Nanobody design against the twitching motility protein PilT

The target is the twitching motility protein PilT from Spirochaetota, possibly a single domain of it, and the binder is a 122-residue nanobody. Every effect on binding described here, like every structure, comes from computational prediction and not from a laboratory measurement.

Target sequence: MNILLDTHIALWSLVDDSRLDKKARTMIEREDNRIFWSVASMWEVAIKHSLKPDRIPLSGAEFLHYCEQAGYECLPIRERHVMALESLPLIHADPFDRILVSQALAEAMVLLTHDTILSGYGEPVVVV

Starting nanobody: QVQLQESGGGLVQAGGSLRLSCAVSGSIPGKPPMDWYRQAPGKQRELVASLVANGATSYADSVKGRFTITRDNAKNTVYLQMNSLKPEDTAVYYCHALTFRSPDSDDMVSYWGQGTQVTVSS

The two are predicted to dock like this:
């Protein structure tokens, strides 16, 4: 299956963080799964690094580097992803999470997340 | 508290070999990405080698085929095997790790070692 990582799951996976549970690890490590990271997550990391480098020392460029080395595939933001965003219910306001959900819907991917609020968007979201 | 300590640097003749060690003290759970950087006099610090959580490695073009990064989890140590050394490999070599500051934090932290000098004579 095709799996889109949300920003937290991507970061946890890149550093092998213990908060990444066994189900999530199995999904990411399976050979027959394709693991994607979004340019939206790179953008979020770049903003956080620029604003608070002491809390997020990882730059957007370093996020890209680690994702590529891990064998994760890049998912660019396309106009169809933004169009799908307009059809999302207004469950919460985080624009990075909303574009990730829209990308998962448009690309028929599973969005892997730790954020239980995102389960309100339905089937593309798998909360771990 | 996490600390990185490099060792194994020194003076070596061109064509020789060295193995650098980066000992990790403290508790870094899992297998975070570990990198070697180097900085030659008058130059910017550059990435030399990376080892990521799933075991994949990458190298700068200038060292590919000559340098090998490995990890020994039992010893909490990362190595850089440097073969066929050249005078342009002369630099201070730094170990780097990226992880979360604590198990309950969304804050991340980079750890840097103090560096070890490698000098390659012609």

Numbering runs sequentially along each chain, with no antibody scheme applied. The site on the target includes a helical stretch from His8 to Val15, the loop from Asp16 to Arg19, another loop from Asp54 to Leu58, and a helix bearing Glu62, His65, Tyr66, Gln69 and Ala70. At the start, the nanobody's CDR1 lies against Leu14, Val15, Asp16 and Tyr66, its CDR2 follows the Gln69 helix, and its CDR3 reaches the first helix and both loops.

Each round makes substitutions in the parent sequence, meaning the best nanobody so far, and is compared with it.

Round 1. Serine 105 to tyrosine and serine 110 to asparagine, both in CDR3, reduce predicted binding. Tyr105 keeps the backbone hydrogen bond to target Arg19, and Asn110 rests on target Pro57 as the serine does. Nearby, binder Arg101 loses its bond to the backbone of target Asp54, but the substituted residues' own contacts do not explain the drop. The parent sequence is retained.

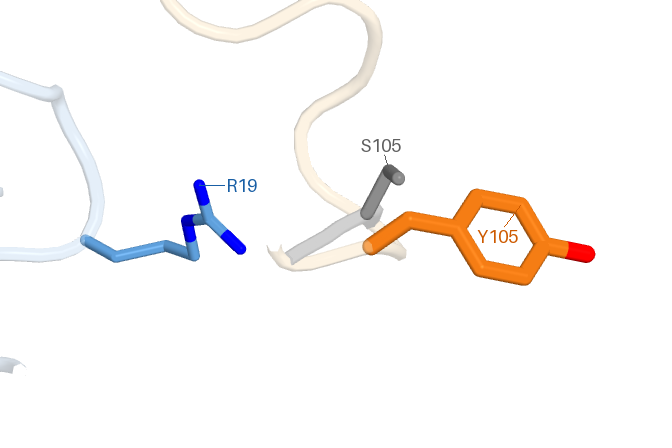
Serine 105 to tyrosine beside target Arg19, with the old side chain in gray, the new one in orange and target residues in blue. In every panel, a dashed line is a polar contact in that particular model; a bond that most other predictions lack is treated as absent in the text.

Round 2. With aspartate 106 to leucine and serine 110 to asparagine in CDR3, predicted binding is greatly reduced. Asp106 hydrogen bonds to target His8 and forms a salt bridge with Arg19, whereas leucine can only lie against His8. Asn110 all but leaves target Pro57. The lost polar contacts are a plausible cost, though either substitution may contribute, and neither is kept.

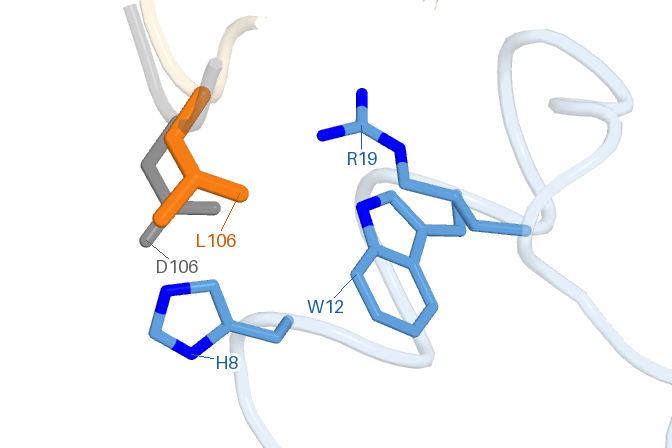
Aspartate 106 to leucine, with target His8, Trp12 and Arg19.

Round 3. Serine 102 to aspartate and aspartate 104 to glycine leave predicted binding essentially unchanged. Both original CDR3 residues only graze target Arg19, and Asp102 finds no lasting partner. The backbone of Gly104 bonds to Arg19 while that of binder Pro103 lets go, which looks like an even trade. The parent sequence stays.

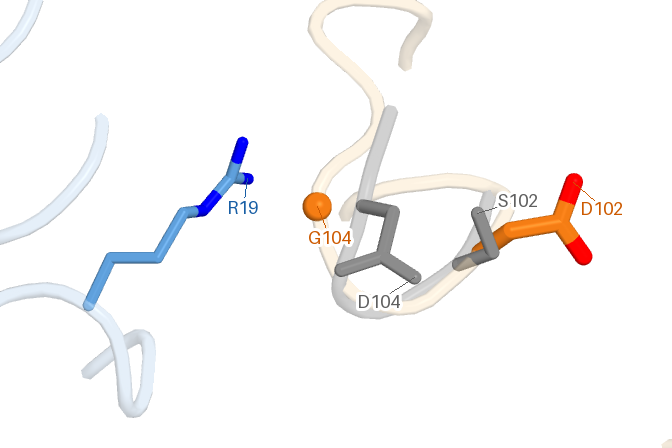
Aspartate 104 to glycine and serine 102 to aspartate, near target Arg19.

Round 4. Serine 105 to tyrosine returns with methionine 108 to isoleucine, and predicted binding is sharply reduced. The complex cannot be modelled with confidence, so the new contacts are unknown. In the parent sequence, Met108 of CDR3 packs against target Leu11 and Pro57 and pairs its backbone with that of Arg55. A shorter, branched isoleucine may fit poorly there, but Tyr105 could share the blame. Both are discarded.

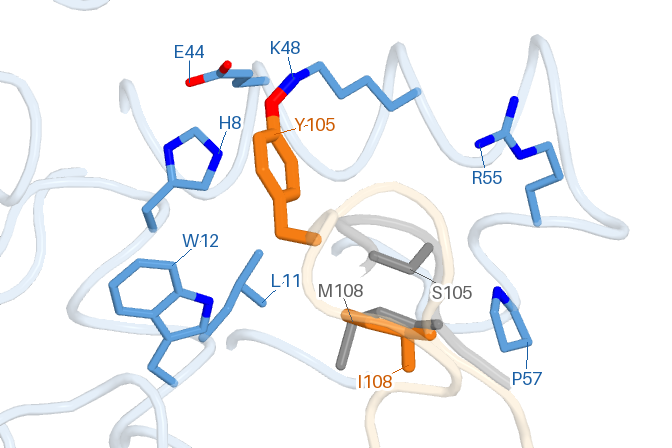
Methionine 108 to isoleucine and serine 105 to tyrosine, with target residues including Leu11, Arg55 and Pro57.

Round 5. After phenylalanine 100 to tyrosine and aspartate 106 to proline in CDR3, predicted binding is about the same. The ring at 100 stays on target Trp12, Val15 and Asp17, exchanging Leu11 for Arg19. Pro106 gives up both the His8 hydrogen bond and the Arg19 salt bridge. Those contacts are therefore dispensable in this pairing, perhaps because tyrosine compensates or proline suits the loop. The parent sequence carries on.

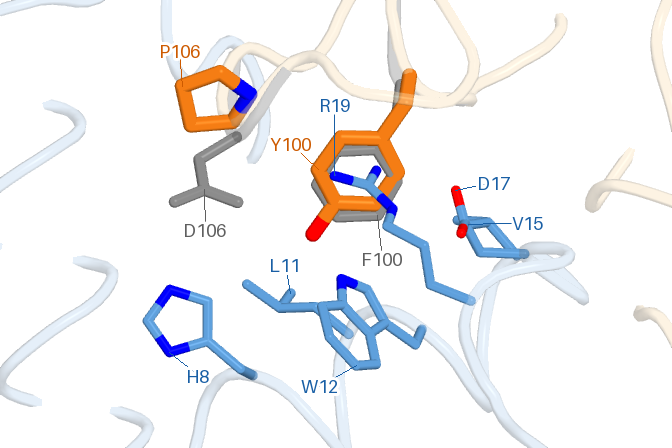
Phenylalanine 100 to tyrosine and aspartate 106 to proline, with target His8, Leu11, Trp12, Val15, Asp17 and Arg19.

Round 6. Glycine 30 to arginine in CDR1 and aspartate 107 to phenylalanine in CDR3 give reduced predicted binding. Arg30 gains a salt bridge with target Asp16 but brings its positive charge close to target Arg25. Phe107 still lies against target Arg55, without the aspartate's salt bridge. Repulsion and the lost charge pair may together outweigh the gain. Neither is adopted.

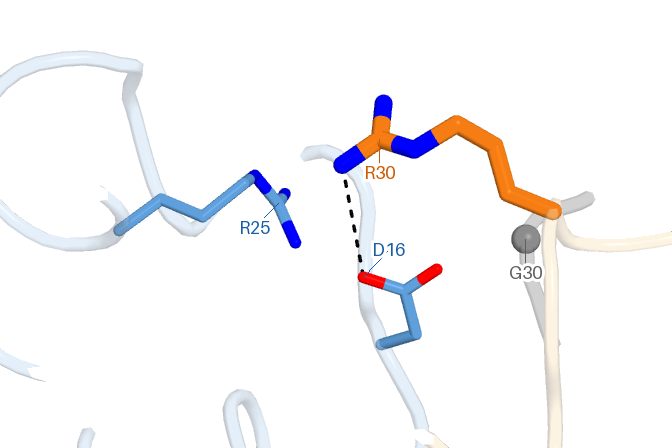
Glycine 30 to arginine, with target Asp16 and Arg25.

Round 7. Serine 105 to glycine and serine 110 to glycine make no appreciable difference to predicted binding. Position 105 bonds to target Arg19 through its backbone, which glycine does equally well. Gly110 has little contact with target Pro57, and binder Asp106 loses its salt bridge. Neither serine side chain appears essential, but the parent sequence remains.

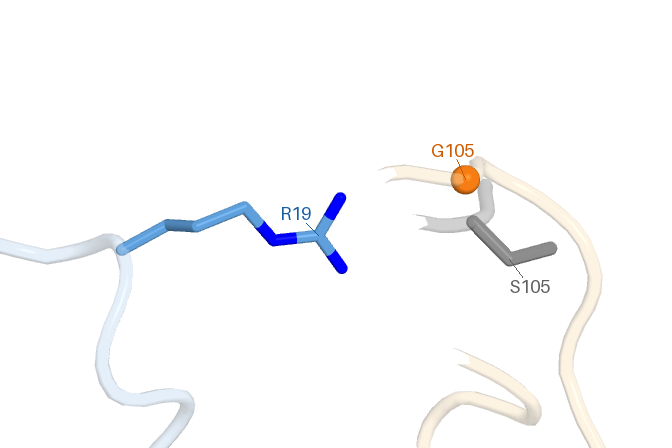
Serine 105 to glycine, next to target Arg19.

Round 8. With proline 29 to phenylalanine in CDR1 and serine 58 to arginine in CDR2, predicted binding is improved. Arg58 preserves the serine's hydrogen bond and packing with target Gln69, and its longer chain also covers His65. Phe29 settles against target Asp17, where the proline only brushes Val15 and Asp16. Binder Lys31 gains a backbone bond with target Val15, and binder Ser50 one with Gln69. Wider coverage probably helps, though the credit cannot be divided. Both substitutions enter the parent sequence.

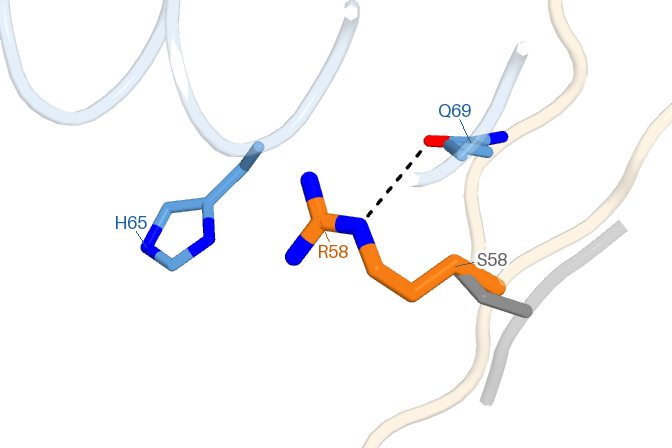
Serine 58 to arginine, with target His65 and Gln69.

Round 9. Alanine 53 to asparagine and alanine 56 to glycine, both in CDR2, improve predicted binding. Asn53 makes only glancing contact with target Leu14 and Asp16, and Gly56 gives up the alanine's packing and backbone bond with target Gln69. Binder Pro32 returns to target Val15, but these contacts hardly account for the gain. Glycine's flexibility may ease the loop's turn. Both are carried forward.

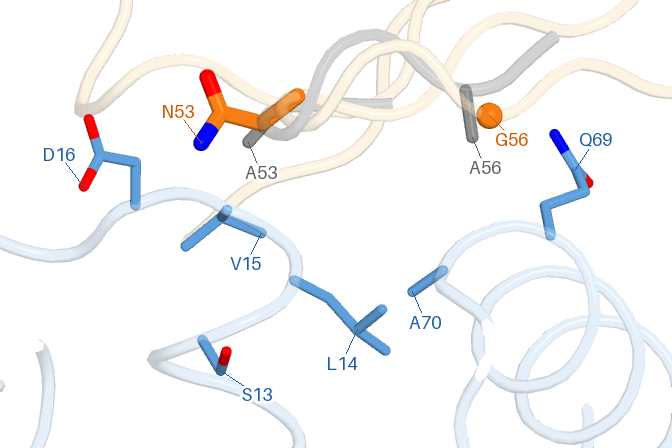
Alanine 53 to asparagine and alanine 56 to glycine, with target Ser13 to Asp16, Gln69 and Ala70.

Round 10. Proline 33 to isoleucine in CDR1 comes with aspartate 104 to valine in CDR3, and predicted binding is improved. Ile33 adds target Leu14 to the proline's contacts with Val15 and Tyr66. Binder Val52 also reaches Leu14, and binder Asn53 bonds to that residue's backbone, although Phe29 leaves target Asp17. Val104, like the aspartate, scarcely meets target Arg19. Better filling of the hydrophobic patch is the likelier explanation, and the pair joins the parent sequence.

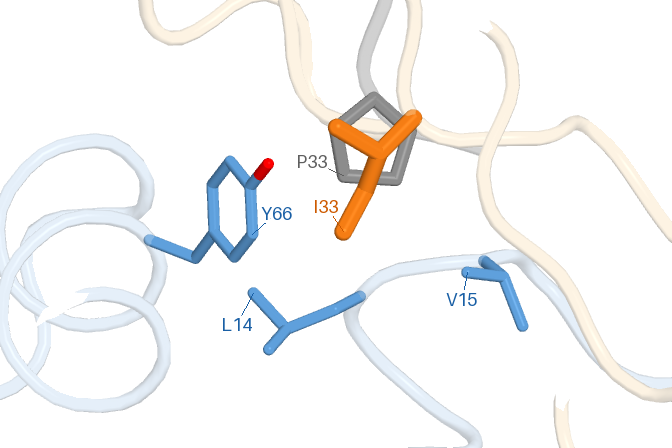
Proline 33 to isoleucine, with target Leu14, Val15 and Tyr66.

Round 11. Proline 32 to valine in CDR1 and arginine 58 to alanine in CDR2 reduce predicted binding. Either residue at 32 only skims target Val15. Ala58 still touches target Gln69 but can neither hydrogen bond to it nor reach His65, and binder Lys31 loses its backbone bond with Val15. The shortened side chain at 58 is a likely contributor. The parent sequence stands.

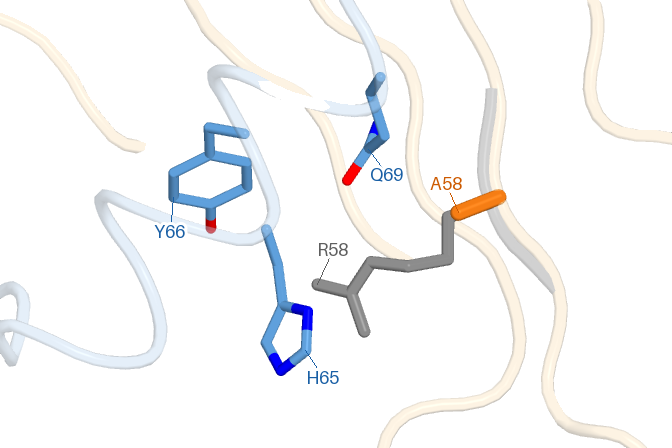
Arginine 58 to alanine, with target His65, Tyr66 and Gln69.

Round 12. Under valine 52 to serine in CDR2 and serine 110 to tryptophan in CDR3, predicted binding is much reduced. Val52 packs among target Leu14, Tyr66, Gln69 and Ala70, while serine offers just a hydrogen bond to Gln69. Trp110 spreads over target Pro57, Leu58 and Glu62 and bonds to the Pro57 backbone. That added contact apparently cannot replace the valine's packing, or the bulky ring is itself a burden. Both are dropped.

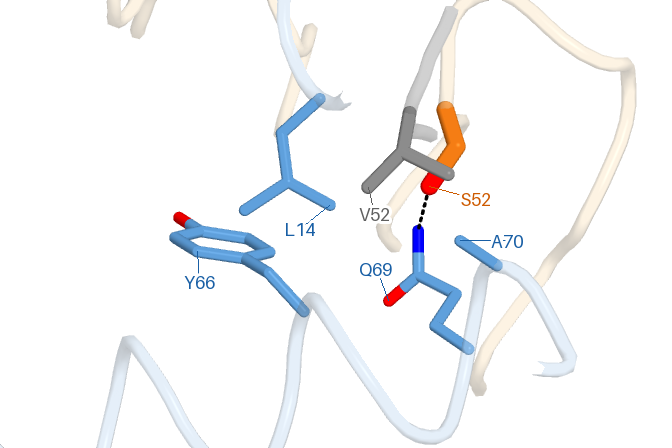
Valine 52 to serine, with target Leu14, Tyr66, Gln69 and Ala70.

Round 13. Lysine 31 to aspartate in CDR1 and arginine 58 to glycine in CDR2 leave predicted binding reduced. Asp31 retains the backbone bond with target Val15 but sets a negative charge beside target Asp16. Gly58 loses nearly all of the arginine's contact with target His65 and Gln69. Either could be costly, and the parent sequence is kept.

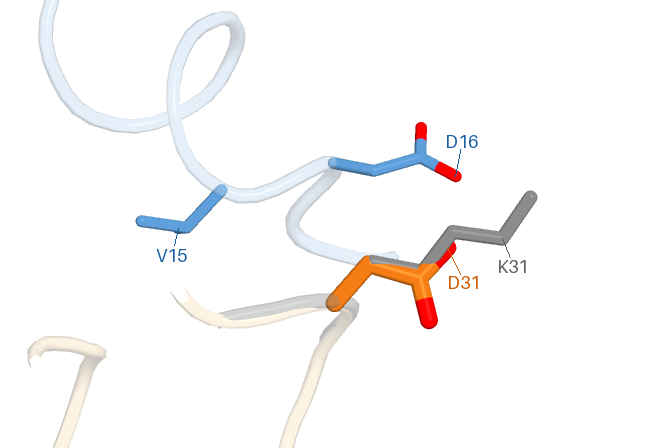
Lysine 31 to aspartate, with target Val15 and Asp16.

Round 14. Glycine 56 to threonine in CDR2 is paired with aspartate 106 to leucine in CDR3, and predicted binding is reduced. Thr56 gains packing and hydrogen bonds with target Gln69, while Leu106 again forfeits the polar contacts with target His8 and Arg19. Since round 5 tolerates that loss, the trouble may be leucine itself in this polar spot, or a threonine where the turn prefers glycine. Neither goes forward.

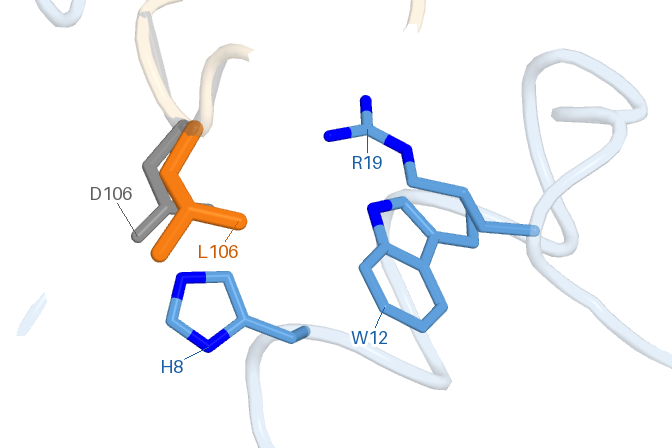
Aspartate 106 to leucine, alongside target His8, Trp12 and Arg19.

Round 15. With serine 50 to isoleucine in CDR2 and serine 102 to glycine in CDR3, predicted binding is strongly reduced. Ile50 presses on target Tyr66 in place of the serine's hydrogen bonds to Gln69, and binder Arg58 loses its Gln69 bond too. Position 102 stays at the fringe of target Arg19. Disruption around Gln69 seems the more probable cause. The parent sequence is retained.

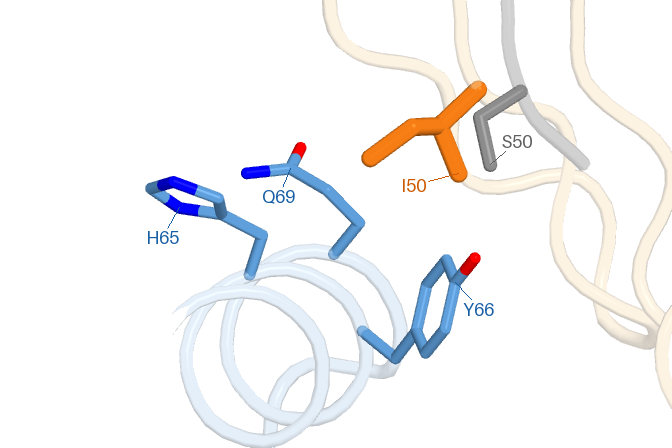
Serine 50 to isoleucine, with target His65, Tyr66 and Gln69.

Round 16. Arginine 58 to alanine, this time with leucine 98 to phenylalanine in CDR3, reduces predicted binding. Ala58 again lacks the target His65 contact and the Gln69 hydrogen bond. Phe98 keeps the leucine's contacts with target Pro57 and Leu58 but, despite its size, misses Tyr66. Every round that shortens Arg58 fares worse, which suggests it matters, though it is never changed alone. Both substitutions are set aside.

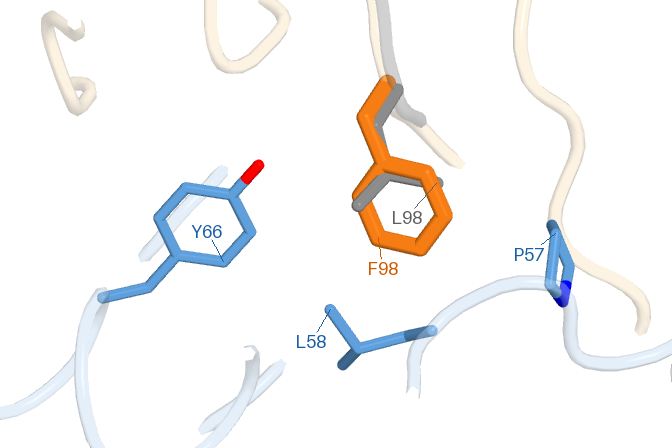
Leucine 98 to phenylalanine, with target Pro57, Leu58 and Tyr66.

Round 17. Following leucine 51 to isoleucine and asparagine 54 to threonine in CDR2, predicted binding is effectively unchanged. Position 51 remains marginal to target Gln69. Thr54 loses the asparagine's packing on target Ala70 and its bond to that backbone, while binder Gly56 gains a backbone bond to Gln69. This edge of the interface seems adaptable. The parent sequence stays.

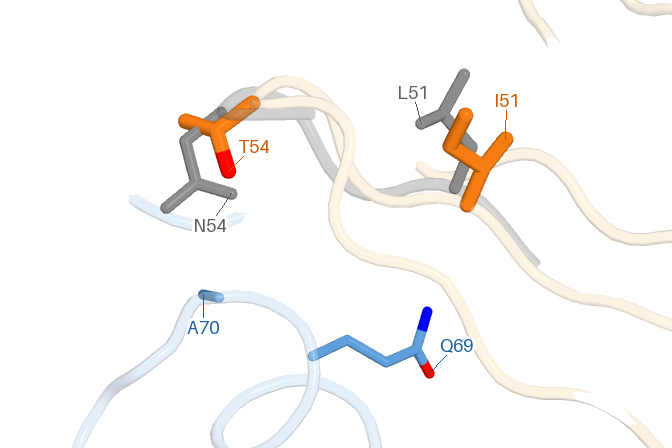
Asparagine 54 to threonine and leucine 51 to isoleucine, with target Gln69 and Ala70.

Round 18. Serine 50 to threonine in CDR2 and proline 103 to serine in CDR3 result in reduced predicted binding. Ser103 maintains the backbone bond to target Arg19. Thr50 packs against target Tyr66 and Gln69 but, despite its hydroxyl, loses the serine's hydrogen bonds, and the bond from binder Arg58 to Gln69 goes as well. As with isoleucine, a branched side chain may crowd this position. Neither is kept.

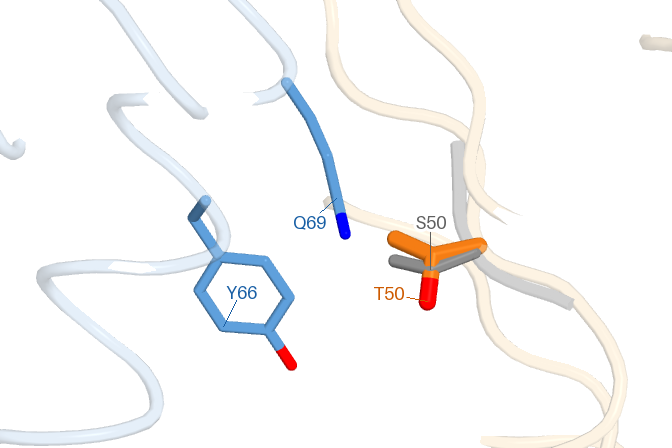
Serine 50 to threonine, with target Tyr66 and Gln69.

The best design is the one from round 10, carrying Phe29, Ile33, Asn53, Gly56, Arg58 and Val104. Its predicted binding is greatly improved over the start, and its interface is modelled with confidence.

Final nanobody: QVQLQESGGGLVQAGGSLRLSCAVSGSIFGKPIMDWYRQAPGKQRELVASLVNNGGTRYADSVKGRFTITRDNAKNTVYLQMNSLKPEDTAVYYCHALTFRSPVSDDMVSYWGQGTQVTVSS

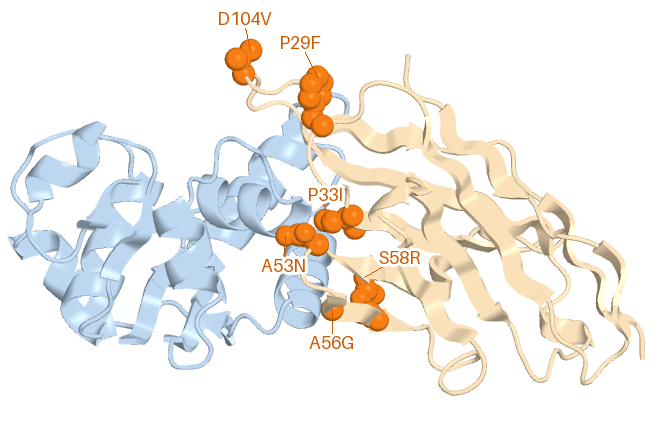
The whole final complex, with the target in pale blue, the nanobody in pale orange and the side chains that differ from the start as orange spheres.

Because substitutions come in pairs, preferences at single positions are inferences. The predictions favor branched hydrophobic residues, binder Ile33 and Val52, on the target patch of Leu14, Val15 and Tyr66. Around target His65 and Gln69 they favor a small hydrogen-bonding serine at binder position 50 and a long arginine at 58, with Asn53 and Gly56 in the intervening turn.

In CDR3, the predictions support Leu98 against target Pro57, Leu58 and Tyr66, an aromatic ring at 100 over target Trp12 and Val15, and the flexible Met108 between target Leu11 and Pro57. Asp106 suits target His8 and Arg19, though proline is tolerated alongside Tyr100. Binder positions 105 and 110 need no more than serine or glycine.

The predictions argue against branching at binder positions 50 and 108, shortening Arg58, serine at 52, leucine at 106, and larger residues at 105 and 110. They also discourage placing like charges beside target Asp16 or Arg25, and giving up established packing or charge pairs for new contacts at the rim.